# Fitting a minibinder to a Knr4/Smi1-like domain

This site on a Knr4/Smi1-like domain-containing protein from Gammaproteobacteria posed a mixed chemical problem. Aromatic and aliphatic side chains lay among carboxylates and exposed loop backbone, so a binder had to cover nonpolar surface without stranding polar groups. Every structure and outcome here came from computational prediction, not measurement.

Target sequence: MENLLFTDYLPPVSDEEIAELESLIGSALPDEMISLYKKYNGGQPQPSFVHDEKSLYPINSFYSLAEIVDSYDDFDDDALPSDFKKHELLPFAYDPGSGMYSMSLRKSDFGKVYFYVLLEEAEIFGIWPSFKSFLDSIVDDPNP

Starting 92-residue minibinder: MSKELREFFVHVDDAWERLERAFERARPLITEEEERKVRAKMREIRRLYDAIAAGDASVKKKHKLKVSLALYIAKLLALAKKKSRERRARRQ

Here is the predicted structure of the unmutated complex.
């Protein structure tokens, strides 16, 4: 993303902090996620929306790496979309409401990004094939 | 108060209202002990809000407040959903 900037970010993460998260989840993080967090640790993206084929979704903020670690155990199966178990999704960002952007940790679709909202059930609204694809889909709201 | 700080508080006040609604949804479904824990956490978040409103408005604290609100809203909604499902299962 050539024009992607962040505000209100925390100090960039170190290689040691990345390794600690990778150890916690048992897998290597995508290169694009590592590159992002070494430059912008959390904060508000500019532009602040992300699109898929059908819709445009707001992003309020990314979690810092420490917040991702602190929240890793927070969501049991009941808070996740059907077919996901605890520790199979890694939340990394949220919308202005109660929506969550999470990366899959499943071997079958590792790195795929899901946007879901907990209504009566956790309902998926958006899907991106990778963390890189997700970042590449961040755009301005054409109708502010 | 600066324009940036006013805009920040418009955002977090809306999130606080959503947190209160999530709590009201959960409240009839949880025990007195669970309610005490939820209220304690909400007071903790409120203390952070108050510190920022009083001028301790560092980037780190503002970020922490926004994230705390977003995560705890999600956790209360999940708790309410879990309790509702358990109640229905006992009736069947």
């Amino acid at each position: 993303m050539e024009n992607l900037l962040f505000t209100d970010y925390l100090p960039p993460v170190s290689d040691e902090e990345i390794a600690e998260l990778e150890s916690l989840i048992g897998s290597a993080l995508p290169d694009e996620m590592i590159s992002l967090y070494k430059k912008y640790n959390g904060g508000q993206p500019q532009p602040s929306f992300v699109h898929d084929e059908k819709s445009l979704y707001p992003i309020n903020s990314f979690y810092s790496l420490a917040e991702i670690v602190d929240s890793y155990d927070d969501f049991d199966d009941d808070a996740l979309p059907s077919d996901f178990k605890k520790h199979e999704l890694l939340p990394f960002a949220y919308d202005p409401g109660s929506g969550m952007y999470s990366m899959s940790l499943r071997k079958s679709d590792f790195g795929k990004v899901y946007f879901y909202v907990l209504l009566e059930e956790a309902e998926i609204f958006g899907i991106w094939p990778s963390f890189k694809s997700f970042l590449d889909s961040i755009v301005d709201d054409p109708n502010p | 108060m600066s324009k940036e700080l006013r805009e920040f508080f418009v955002h977090v006040d809306d999130a606080w209202e959503r947190l209160e609604r999530a709590f009201e949804r959960a409240r009839p479904l949880i025990t007195e002990e669970e309610e005490r824990k939820v209220r304690a956490k909400m007071r903790e978040i409120r203390r952070l809000y108050d510190a920022i409103a009083a001028g301790d408005a560092s980037v780190k604290k503002k970020h922490k407040l926004k994230v705390s609100l977003a995560l705890y809203i999600a956790k209360l909604l999940a708790l309410a959903k879990k309790k509702s499902r358990e109640r229905r299962a006992r009736r069947q």

The binder met the target mainly through helix 3, with helix 1 alongside. Each variant was made from the running best and compared with it.

## A74I

A74I scored far above the starting design. In binder helix 3, Ala74 had touched only target Phe75, whereas isoleucine also reached Met100. The larger branched side chain probably filled nonpolar space, outweighing losses that included binder Arg18's hydrogen bond to the target's Pro96 backbone. The mutation was carried forward.

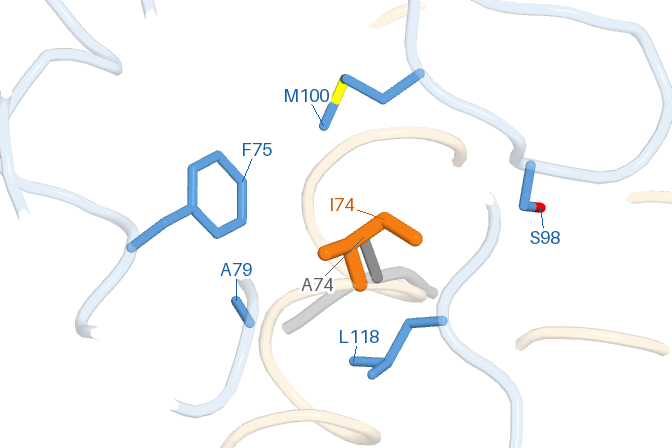
A74I, with the old side chain gray, the new one orange, and target residues including Phe75, Met100 and Leu118 blue. Throughout, dashed lines are the polar contacts of just the one model drawn; the text counts only contacts that most of the models share.

## H11R

With H11R, in helix 1, the variant scored above the running best. Binder His11 had no consistent partner in the A74I design, while arginine hydrogen-bonded to target Gln44, plausibly thanks to its longer reach. Binder Ile74 also gained contact with target Leu118. This mutation was kept too.

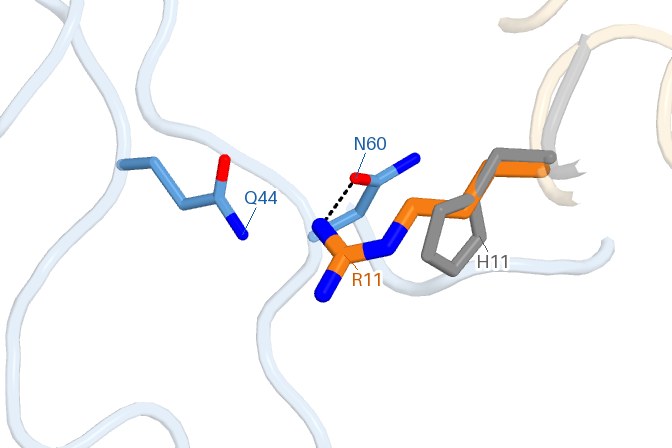
H11R beside target Gln44 and Asn60.

## K66V

K66V scored far below the running best. Binder Lys66, in helix 3, had grazed target Gln44, Asn60, Ser61 and Tyr94. Valine settled against Tyr94, but binder Val67 lost that ring and Ile74 lost target Leu118. A short nonpolar side chain seemed poorly matched to this largely polar patch.

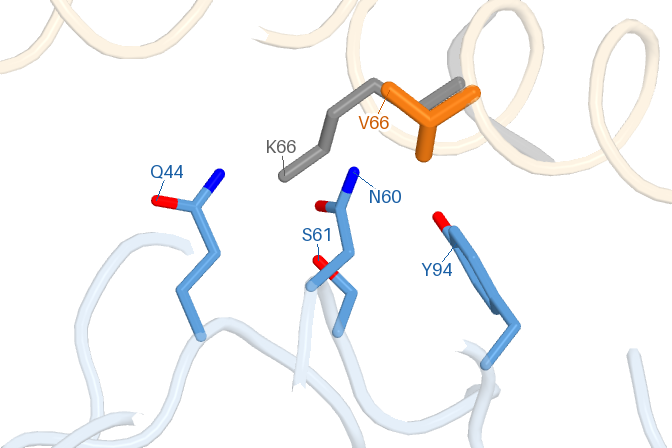
K66V with target Gln44, Asn60, Ser61 and Tyr94.

## L77M

Farther along helix 3, L77M scored below the running best. Methionine retained leucine's contact with target Leu118 and added Ser98, but binder Ile74 lost Leu118. The more flexible chain may have disturbed its neighbor's packing.

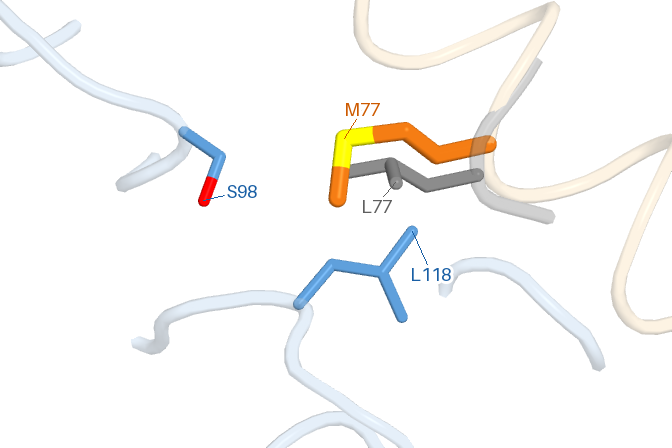
L77M near target Ser98 and Leu118.

## L77W

L77W also scored below the running best. Tryptophan still lay against target Leu118, and binder Ile73 gained packing against target Ser98. These contacts did not explain the decline, though leucine's shape may simply have fitted better than either replacement.

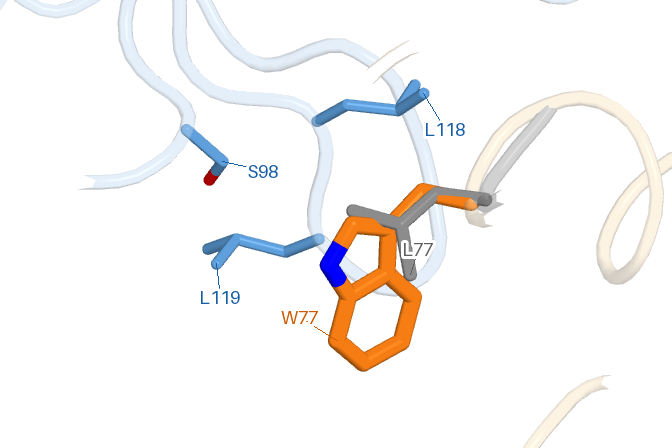
L77W with target Ser98, Leu118 and Leu119.

## I73S

The I73S variant scored below the running best. Binder Ile73, in helix 3, had brushed target Gly97 and Ser98, while serine made no lasting contact. Despite polar gains elsewhere, binder Ile74 and Leu77 both lost target Leu118, suggesting that Ile73 supported the surrounding packing.

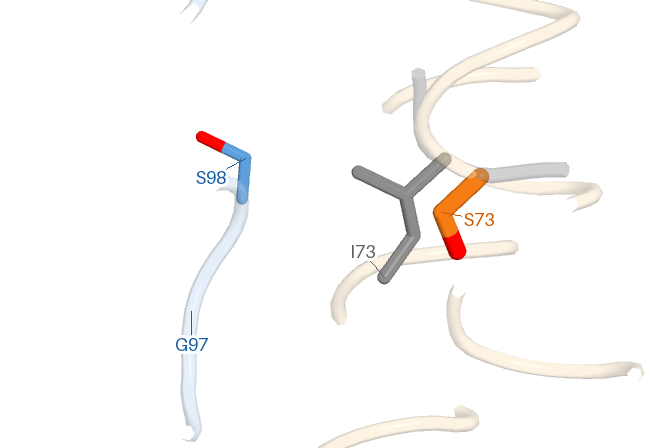
I73S beside target Gly97 and Ser98.

## H63K

H63K scored below the running best. Binder His63, in helix 3, had rested against target Leu10 and hydrogen-bonded to Glu67. Lysine kept Leu10 but bonded instead to target Ser61 and the Gly42 backbone. These bonds apparently did not make up for the ring's fit against Glu67.

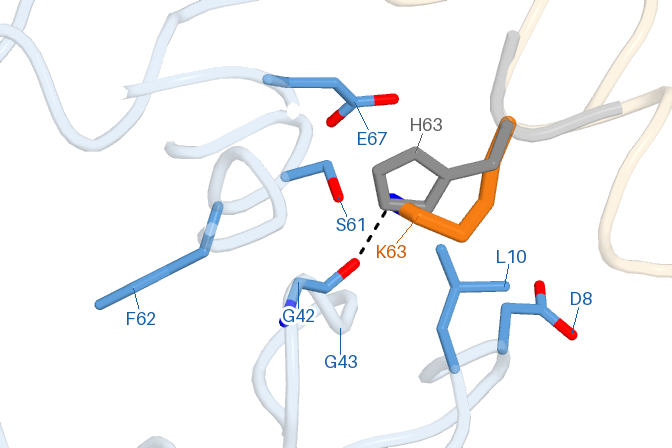
H63K among target residues including Leu10, Gly42, Ser61 and Glu67.

## R11K

R11K scored about level with the running best and was not adopted. Lysine only skimmed target Gln44, where arginine had made a hydrogen bond. A new bond from binder His63 to the target's Gly42 backbone may have compensated.

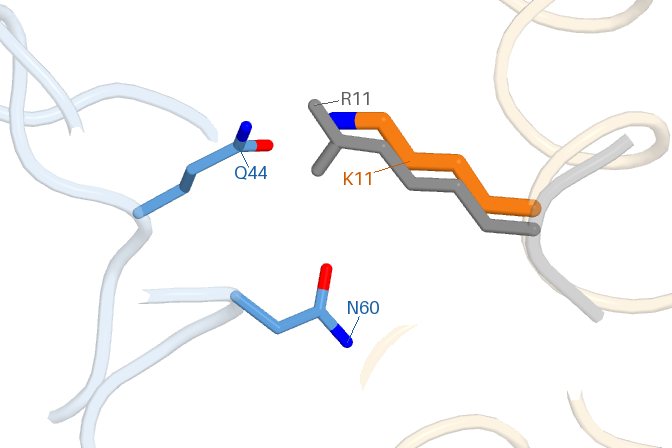
R11K near target Gln44 and Asn60.

## K81Y

With K81Y, the design scored far below the running best. Binder Lys81, late in helix 3, had formed a salt bridge with target Glu121 and a hydrogen bond to the Asp78 backbone. The variant could not be placed reliably, so its contacts were unknown; losing a positive charge among acids was a plausible cause.

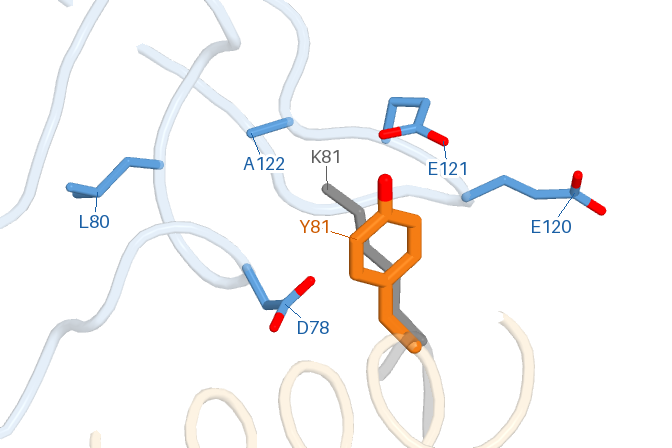
K81Y laid onto the earlier design's pose, near target Asp78, Glu120 and Glu121.

## A78P

A78P scored far below the running best. Binder Ala78 had nestled against target Asp78 and Ala79, and the proline variant yielded no dependable binding arrangement. Proline lacks the amide hydrogen that a helix needs, so it may have distorted helix 3 at a close approach.

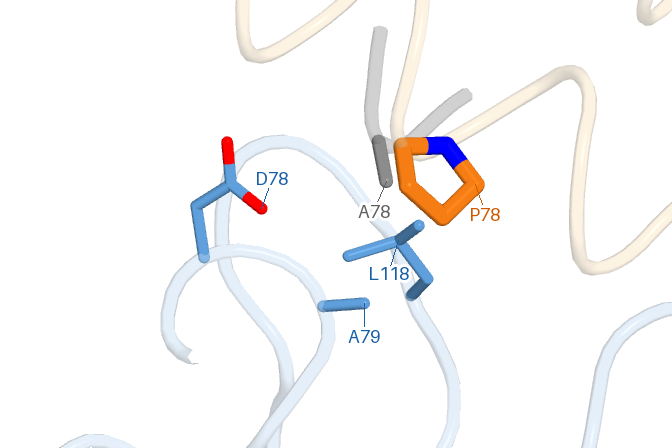
A78P with target Asp78, Ala79 and Leu118.

## R25E

The helix 1 mutation R25E scored far below the running best. Neither side chain held a stable target contact, so direct interactions offered no explanation. Binder Ile74 and Leu77 both lost target Leu118; perhaps reversing a charge near this acidic surface shifted the binder.

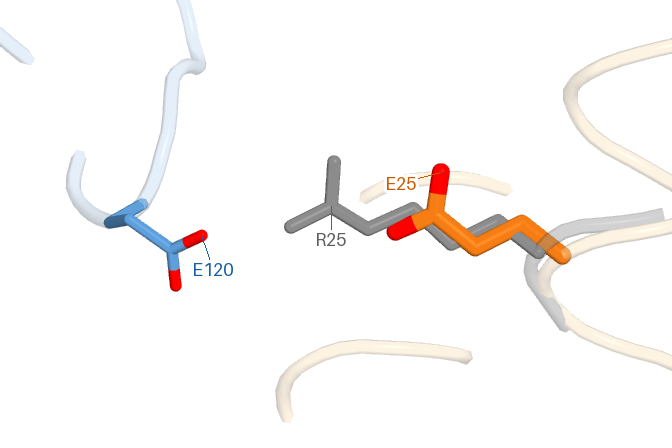
R25E and target Glu120.

## A78N

A78N scored far below the running best. Alanine's fit against target Asp78 and Ala79 gave way to an uncertain placement. Asparagine is larger and less favorable in helices, so crowding or a weakened helix could have been responsible.

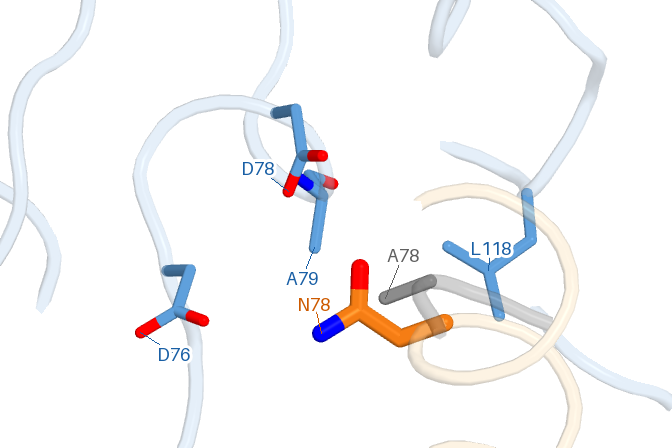
A78N near target Asp76, Asp78, Ala79 and Leu118.

## A78E

A78E likewise scored far below the running best, again without a trustworthy pose. Glutamate would have brought negative charge toward target Asp78, but neutral replacements had also fared badly. A need for a small, helix-friendly residue fitted all three results.

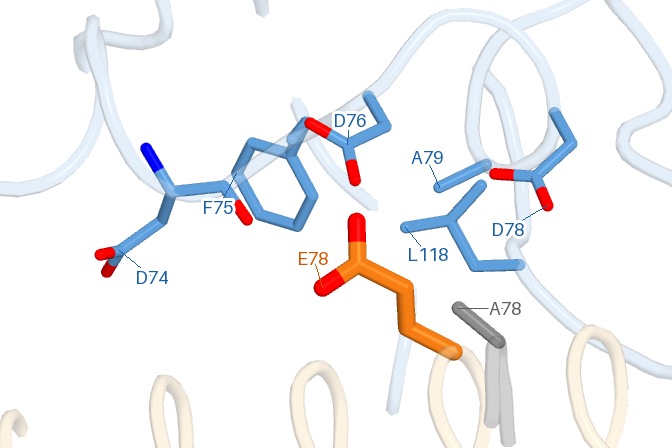
A78E among target residues including Asp76, Asp78 and Ala79.

## I73E

The I73E variant scored below the running best. Glutamate, like isoleucine, lightly touched target Gly97 and Ser98. As with serine, however, binder Ile74 lost target Leu118 and binder Ala78 lost target Asp78, again suggesting that nonpolar bulk here steadied nearby contacts.

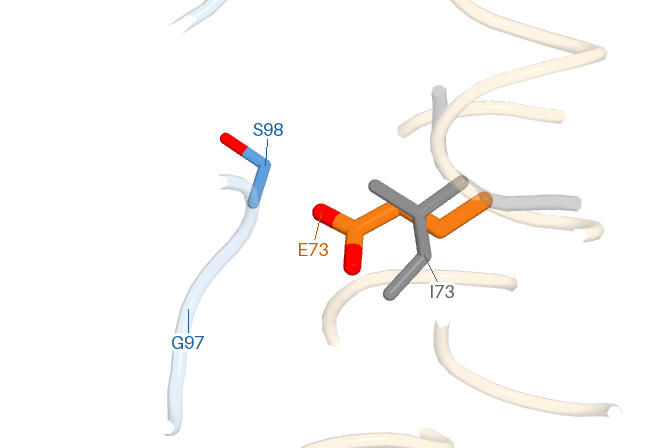
I73E beside target Gly97 and Ser98.

## R18V

R18V, in helix 1, scored above the running best. Valine preserved arginine's packing against target Gly97. Meanwhile, binder Ala15 gained a backbone-to-backbone hydrogen bond with target Pro96, and binder Arg11 bonded to target Ser48 and the Ile59 backbone. The shorter side chain probably let the helix settle closer. R18V joined A74I and H11R.

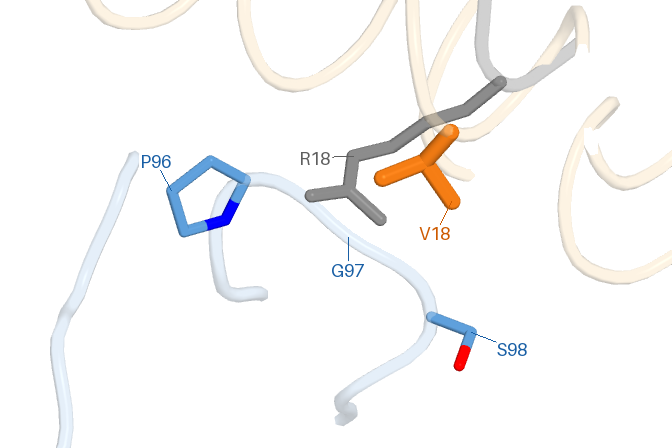
R18V with target Pro96, Gly97 and Ser98.

## K60E

K60E scored on a par with the running best, so lysine stayed. In helix 3, glutamate leaned on target Leu10, which lysine had only grazed. Neither made a salt bridge, which may explain why the charge reversal was tolerated.

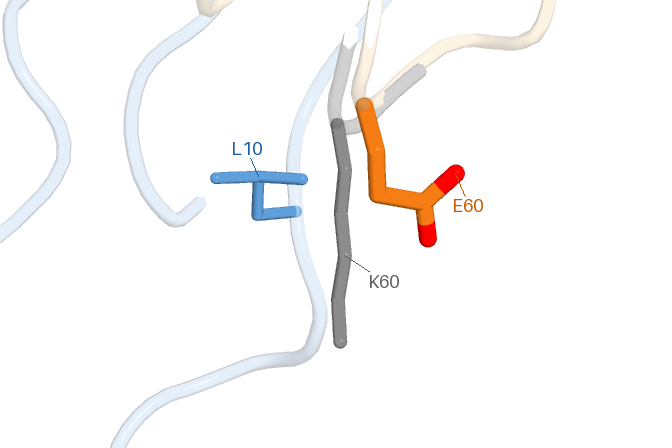
K60E next to target Leu10.

## K81H

With K81H, the variant scored below the running best. Histidine kept the bond to the target's Asp78 backbone and touched Glu121, but the salt bridge disappeared, as did several distant hydrogen bonds. Alongside K81Y, this suggested that a mostly neutral ring could not replace lysine's charge.

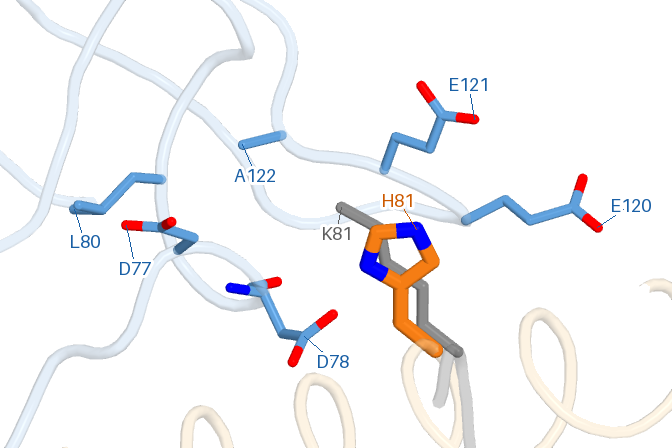
K81H among target residues including Asp78, Glu120 and Glu121.

## V67L

V67L scored roughly even with the running best and was not kept. In helix 3, leucine retained valine's contacts with target Tyr63, Glu67 and Tyr94, adding a hydrogen bond from its backbone to Tyr94. Losses nearby may have canceled the gain: binder Leu71 left target Tyr63 and Ser71, and binder Ile74 left target Met100.

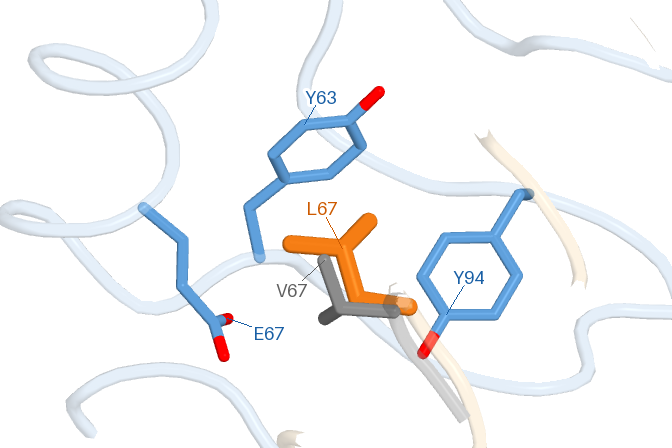
V67L with target Tyr63, Glu67 and Tyr94.

## What the target wanted from a binder

The best design overall combined A74I, H11R and R18V. It scored far above the start, with a confidently predicted interface.

Final sequence: MSKELREFFVRVDDAWEVLERAFERARPLITEEEERKVRAKMREIRRLYDAIAAGDASVKKKHKLKVSLALYIIKLLALAKKKSRERRARRQ

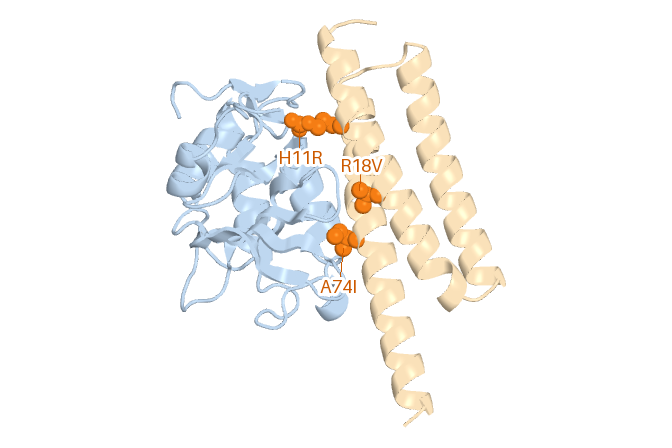
The final complex, with the target pale blue, the binder pale orange, and side chains differing from the start as orange spheres.

The predictions favored an aliphatic stripe along binder helix 3. Val67, Ala70 and Leu71 covered the target's aromatics, Ile74 spanned target Phe75, Met100 and Leu118, and binder Ile73 and Leu77 completed the patch. Position 78 appeared to need alanine's small size.

Around that stripe, the models favored specific polar partners: binder His63 for target Glu67, binder Lys66 for target Gln44 and Asn60, and binder Lys81 for target Glu121. On helix 1, they preferred a long, positively charged donor at position 11 and compact valine at 18.

The changes to avoid, by these predictions, were enlarging binder position 78, making 73 polar, replacing Leu77 with methionine or tryptophan, and removing the positive charge at 25, 66 or 81. Positions 60 and 67 each tolerated the one replacement tried.